# Mutating a nanobody against a viral ferritin/DPS-domain protein

The target, a ferritin/DPS domain-containing protein from a viral metagenome: MEEDKLIEYYLGLLGQIKLYHWSVMKYSKHVALDNLHSNLSDNIDKFVECYIGKYNKQPLPIFTINTTATSYTANIIGYLETQRENLKKIRNQLAKSTDLQNIIDEMTGNINQAVYLIKLE

The starting nanobody, numbered sequentially rather than by an antibody scheme: QVQLQESGGGLVQAGGSLRLSCAASGSSISFYFVGWYRQAPGKQRELVAVIIGEKPYYADSVKGRFTISRDNAKNTVYLQMDSLRPEDTAVYYCNALHQYDSGPEYWGQGTQVTVSS

Co-folded model of the target and the binder:
């Protein structure tokens, strides 16, 4: 697993969720995405700090963050479902690091909760 | 892996009440987010209620009329439906998703609710 690509992925994930948070019109969805962003930010911080300590690595220098919101709210659920699958792939690469896997599981749970809250009309 | 079995559907007059049950087996329901969906003829399936931890959430169309609850001792989730309207006529499905796993969603077979005017 390349740490530069992992950090790029995590920052892109946070950025895209923030864009969705600003874009939704319904207050309940606005709150759900705000909470998701906050919770994932904490999860990612713990992950990166744990990863540095476990593998004696340091975050690498500046890189480009891309987002894909071409129709702000048209596919939020589809986007979040894709991120669950991406996290599953990351989890599978951490087979000997149960502490990192537990953080991924928390991220997945936060996404699952947000999906349900967003699906409510 | 969890198996879900709905019951409690039927025919009821408008203004009446029904209680749906979703009995789980194979795993504890406490490990799952549990929701109730409904699908009216010719409509897309819609989520109407979900319980996350101990906190219930509802679609606007059912707020104040429907109540979701969980009984961990009976491994069962309930949907109390009061002040029923003809528009509530649908097949109601129980759905479960593991809280911390990206595994599949689990579905019951559905139970028919018919509200006559």
């Amino acid at each position: 697993m390349e740490e530069d690509k992992l950090i790029e992925y995590y920052l892109g994930l946070l950025g895209q969720i923030k864009l969705y948070h600003w874009s939704v019109m319904k207050y309940s969805k606005h709150v759900a995405l705000d909470n998701l962003h906050s919770n994932l930010s904490d999860n990612i911080d713990k992950f990166v700090e744990c990863y540095i300590g476990k593998y004696n690595k340091q975050p690498l220098p500046i890189f480009t963050i891309n987002t894909t919101a071409t129709s702000y709210t048209a596919n939020i659920i589809g986007y979040l479902e894709t991120q669950r699958e991406n996290l599953k792939k990351i989890r599978n690469q951490l087979a000997k690091s149960t502490d990192l896997q537990n953080i991924i599981d928390e991220m997945t749970g936060n996404i699952n909760q947000a999906v349900y809250l967003i699906k409510l009309e | 892996q969890v198996q879900l079995q709905e019951s409690g559907g039927g025919l009821v007059q408008a203004g009446g009440s029904l209680r749906l049950s979703c009995a789980a087996s194979g795993s504890s329901i406490s490990f799952y987010f549990v929701g109730w969906y409904r699908q009216a003829p010719g409509k897309q399936r819609e989520l109407v209620a979900v319980i996350i931890g101990e906190k219930p959430y509802y679609a606007d169309s059912v707020k104040g009329r429907f109540t979701i609850s969980r009984d961990n001792a009976k491994n069962t989730v309930y949907l109390q439906m009061d002040s029923l309207r003809p528009e509530d006529t649908a097949v109601y499905y129980c759905n479960a998703l593991h809280q911390y796993d990206s595994g599949p969603e689990y579905w019951g077979q559905g139970t028919q609710v018919t509200v006559s005017s």

The site is a largely helical surface. The target's Tyr116, Leu117 and Leu120 meet the nanobody's CDR2 and framework, while CDR3 reaches across the target's Asn112 toward Asp105. All structures and binding changes here are computed, not measured. Each trial mutates the template, meaning the best design so far.

## Y100E

Tyr100 in CDR3 rests against the target's Asp105 and Gly109. Y100E is predicted to reduce affinity. No reliable pose emerges, perhaps because the target's Asp105 and Glu106 repel the new carboxylate.

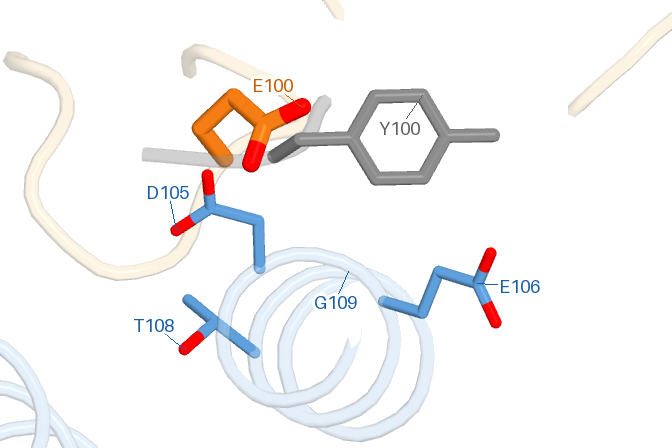
Y100E overlaid on the template's pose near target Asp105 and Gly109, with the old side chain gray, the new one orange and target residues blue. These views use one predicted model apiece and draw its polar contacts as dashes; the text counts only contacts that most of the models share.

## Y100R

Arginine now replaces the same tyrosine. Engagement with the target likely intensifies, and Y100R enters the template. Arg100 still packs against the target's Asp105 and adds a hydrogen bond to its Asn102 backbone. A long, positive hydrogen-bond donor plausibly suits this acidic patch.

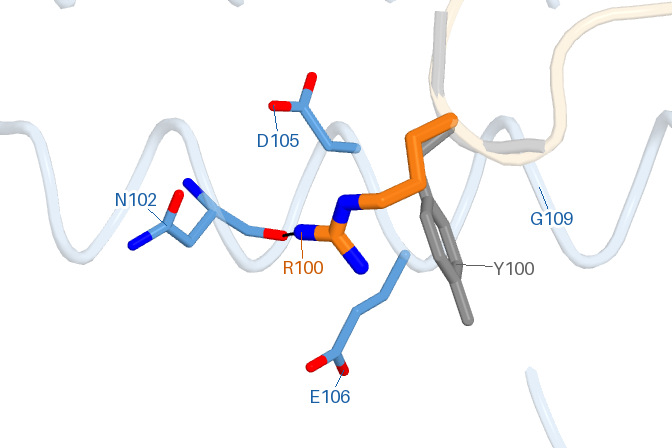
Y100R beside target Asn102 and Asp105.

## S102K

Ser102 in CDR3 only grazes the target's Arg84, Glu85, Lys88 and Thr108. The prediction for S102K is strongly unfavorable. The model finds no convincing pose; lysine may be too large here, and it brings positive charge near two basic target residues.

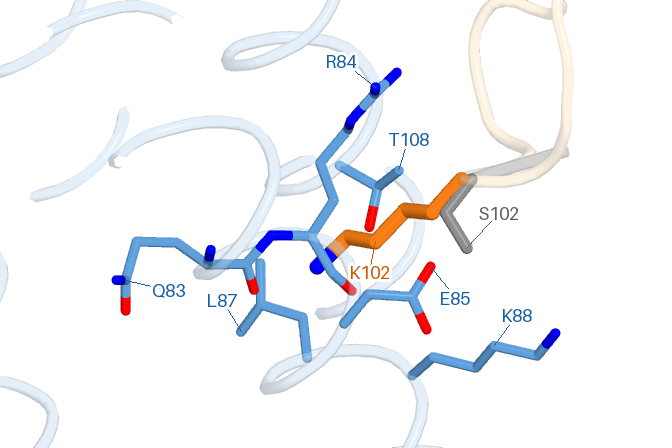
S102K overlaid on the template's pose near target Arg84, Glu85 and Lys88.

## L97P

Leu97 in CDR3 packs against the target's Asn112 and Tyr116. With proline, predicted binding worsens sharply. The pose becomes uncertain, possibly because proline shortens the hydrophobic contact and constrains the loop's backbone.

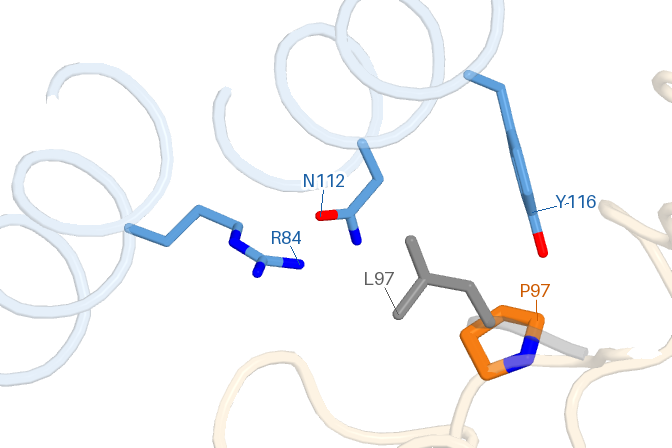
L97P overlaid on the template's pose near target Asn112 and Tyr116.

## L97Y

Tyrosine puts an aromatic ring in place of the same leucine. For binding, L97Y is predicted to be highly detrimental. No dependable pose results, suggesting that the space beside the target's Tyr116 fits a branched chain better than a bulky ring.

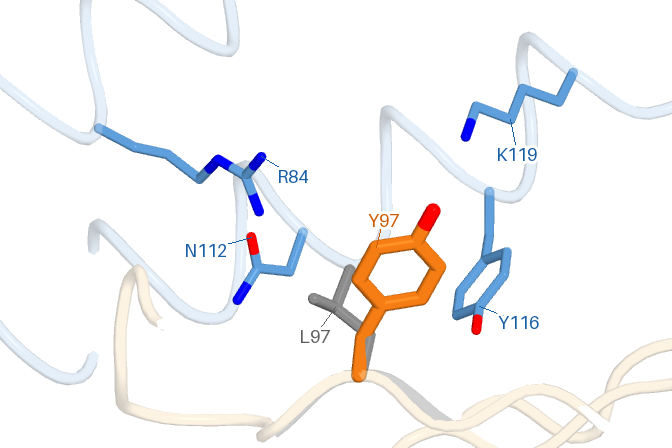
L97Y overlaid on the template's pose near target Asn112, Tyr116 and Lys119.

## L97D

Aspartate gives Leu97's position a branched but charged side chain. The expected loss of affinity is large. The complex is again poorly defined, and partly burying a carboxylate against the target's Tyr116 is probably costly.

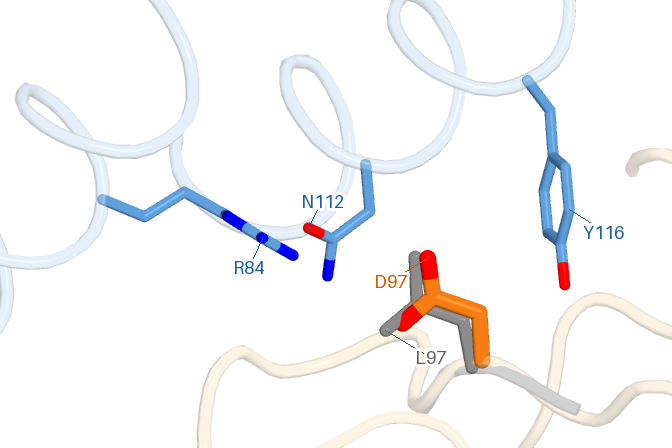
L97D overlaid on the template's pose near target Asn112 and Tyr116.

## G35A

Gly35 in CDR1 makes only slight contact with the target's Tyr116. Engagement likely strengthens with G35A, which joins Y100R in the template. Ala35 packs against that tyrosine, its methyl group apparently filling a small gap. Elsewhere, the nanobody's Asp60 gains packing against the target's Glu121, while its Val50 loses contact with the target's Leu120.

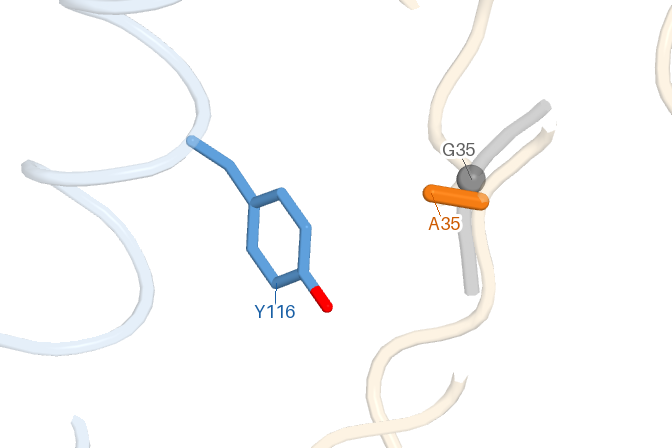
G35A beside target Tyr116.

## A35I

Isoleucine enlarges the side chain that now touches the target's Tyr116. The computed effect is strongly unfavorable. No trustworthy pose is found, so the gap may have room for little more than a methyl group.

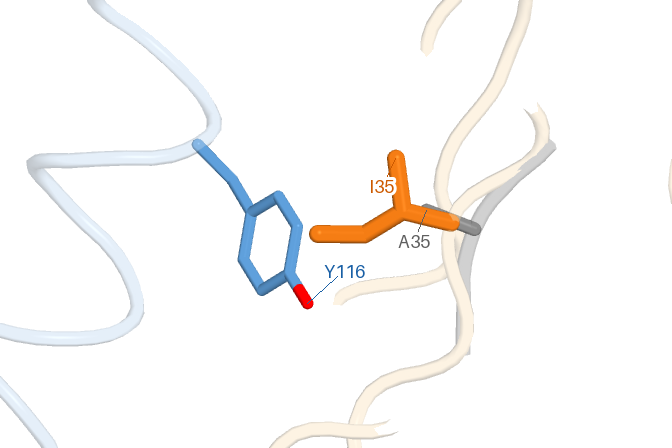
A35I overlaid on the template's pose near target Tyr116.

## S102D

In the current template, Ser102 lies against the target's Arg84. With aspartate, modelled binding worsens greatly. The pose is unresolved despite the seemingly complementary charge. Since lysine also fares badly, serine's small, neutral character may be what matters.

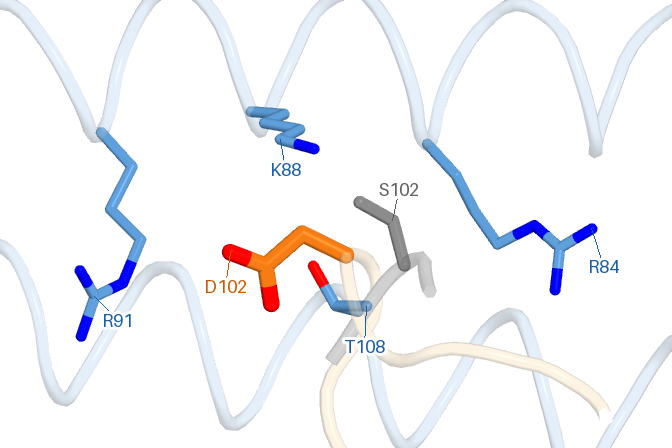
S102D overlaid on the template's pose near target Arg84, Lys88 and Arg91.

## R100Y

This mutation restores tyrosine where Arg100 contacts the target's Asp105 and Asn102 backbone. The reversion is predicted to be very detrimental, and it yields no reliable pose. Losing arginine's hydrogen bond may contribute, but the contacts do not explain so large a drop, since the starting design docks with tyrosine here.

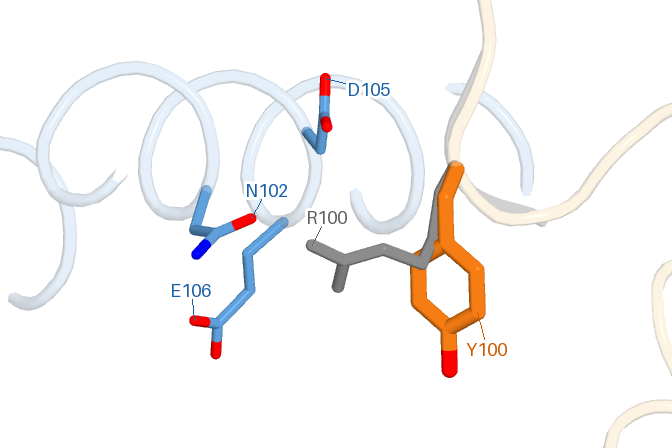
R100Y overlaid on the template's pose near target Asn102 and Asp105.

## D101F

Asp101 in CDR3 forms a backbone hydrogen bond with the target's Asn112. D101F is predicted to reduce affinity substantially. Phe101 packs against the target's Asp105 instead, and the nanobody's Arg100 loses its bond to the target's Asn102 backbone. The salt bridge from the nanobody's Asp60 to the target's Lys26 also disappears. The ring probably shifts the loop, trading directed bonds for a poorly matched contact.

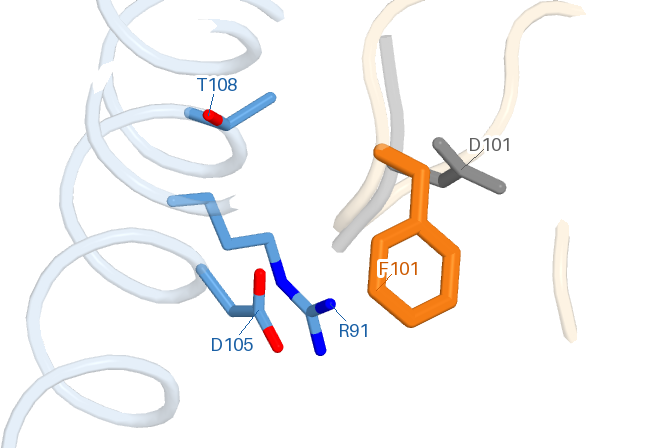
D101F beside target Arg91, Asp105 and Thr108.

## L97Y with Ala35 present

Leu97 still sits against the target's Asn112 and Tyr116, and tyrosine is now tried in the updated template. Engagement likely fades steeply. As before, no clear pose emerges, so Ala35 does not appear to make room for the ring.

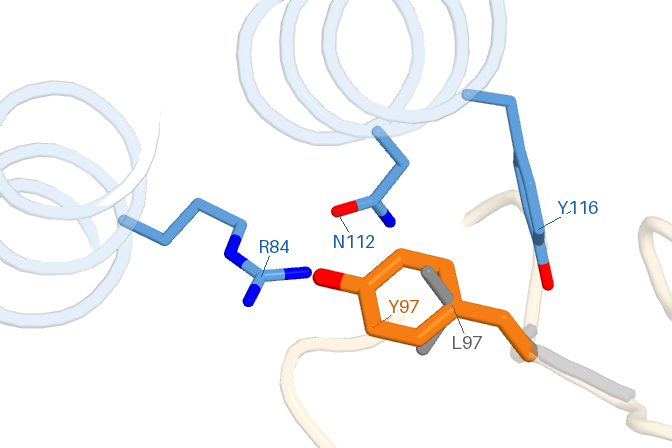
L97Y overlaid on the updated template's pose near target Asn112 and Tyr116.

## F33N

Phe33 in CDR1 packs against the target's Asn112, Gln113 and Tyr116. The prediction for F33N is favorable, and the template adopts it. Asn33 keeps only the Tyr116 contact, and the nanobody's Asp60 loses its salt bridge to the target's Lys26. However, CDR3 gains backbone hydrogen bonds: Leu97 to the target's Tyr116, and both Ser102 and Gly103 to the target's Arg84. Removing the ring may let CDR3 settle closer, so the benefit seems indirect.

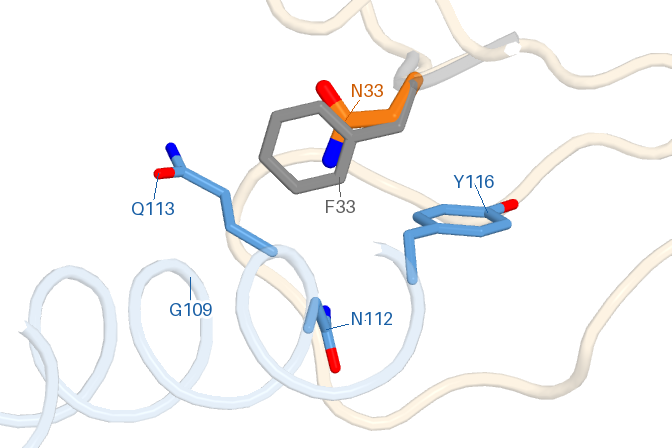
F33N beside target Asn112, Gln113 and Tyr116.

## S102P

The nanobody's Ser102 now forms a backbone hydrogen bond with the target's Arg84. With proline, computed binding worsens markedly. The pose is doubtful, perhaps because the rigid ring disturbs the loop shape behind that bond.

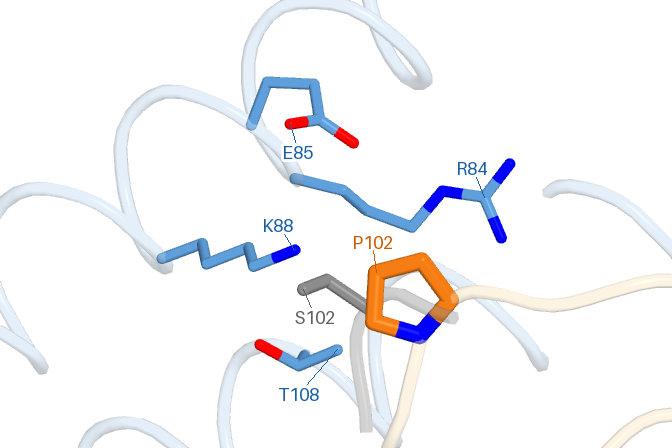
S102P beside target Arg84, Glu85 and Lys88.

## H98G

His98 in CDR3 makes a backbone hydrogen bond with the target's Asn112. H98G is expected to be severely detrimental to binding, and no firm pose is obtained. Glycine could make the same bond, but its flexibility may leave the backbone poorly positioned.

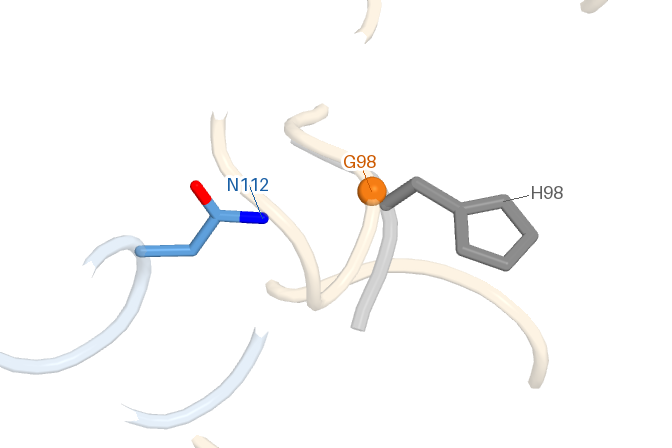
H98G overlaid on the template's pose near target Asn112.

## R100K

The nanobody's Arg100 now hydrogen-bonds to both the backbone and side chain of the target's Asn102, while packing on its Asp105. R100K is predicted to lower affinity greatly. Lysine keeps the charge yet gives no credible pose, suggesting that arginine's reach and flat, multi-donor guanidinium group are important.

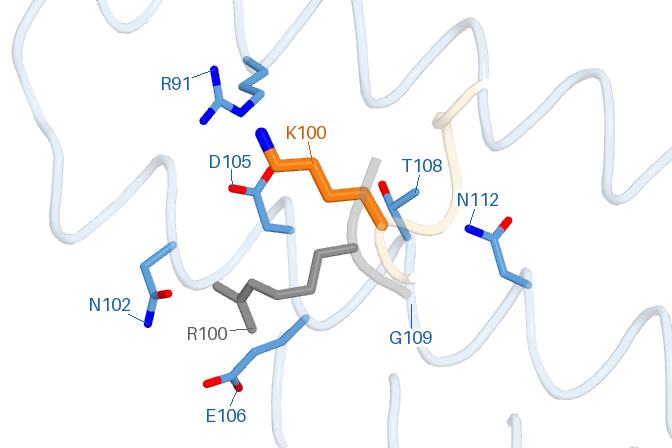
R100K overlaid on the template's pose near target Asn102, Asp105 and Glu106.

## G103D

Gly103 in CDR3 forms a backbone hydrogen bond with the target's Arg84. With aspartate, engagement likely weakens drastically. The nanobody adopts a different pose, in which Asp103 has no consistent target contact. The original loop shape may depend on glycine's small size or backbone freedom.

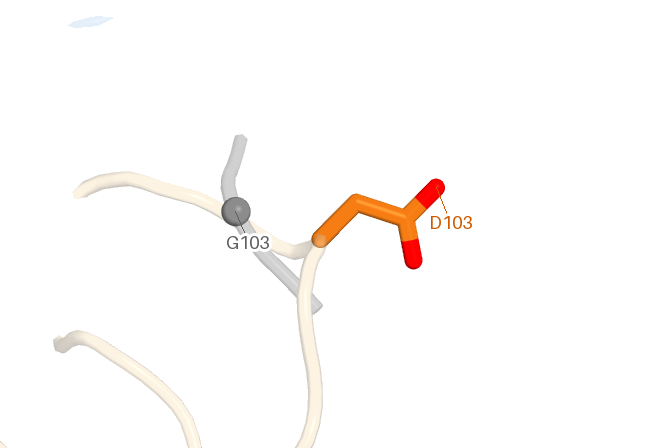
G103D, with the template overlaid on the new pose and no target residue close enough to draw.

## The resulting design

The best design carries F33N+G35A+Y100R: QVQLQESGGGLVQAGGSLRLSCAASGSSISFYNVAWYRQAPGKQRELVAVIIGEKPYYADSVKGRFTISRDNAKNTVYLQMDSLRPEDTAVYYCNALHQRDSGPEYWGQGTQVTVSS

It is predicted to bind far better than the starting nanobody, although its modelled interface is only moderately certain.

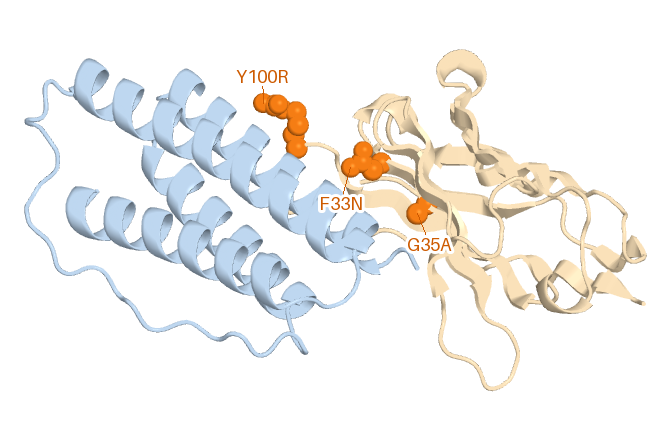
The final complex, with the target pale blue, the nanobody pale orange and the mutated side chains as orange spheres.

## What this target wants

The predictions favor a close fit around the target's Tyr116: leucine at nanobody position 97, alanine at 35, and asparagine rather than phenylalanine at 33. They favor arginine specifically at 100, facing the target's Asn102 and Asp105. They also favor keeping CDR3's His98, Asp101, Ser102 and Gly103, which form backbone hydrogen bonds with the target's Asn112 and Arg84.

Other modelled contacts go untested by mutation. The nanobody's Leu47, Val50, Ile52 and Tyr57 cover the hydrophobic patch formed by the target's Tyr116, Leu117 and Leu120. Its Tyr37 and Glu105 hold the target's Lys119, its Asn95 bonds to the target's Tyr116, and its Asp60 to the target's Glu121.

The predictions argue against extra bulk at nanobody positions 35, 97 and 101, proline at 97 or 102, and glycine at 98. They also disfavor new charges at 97, 102 and 103, even where a nearby target residue seems to offer the opposite charge.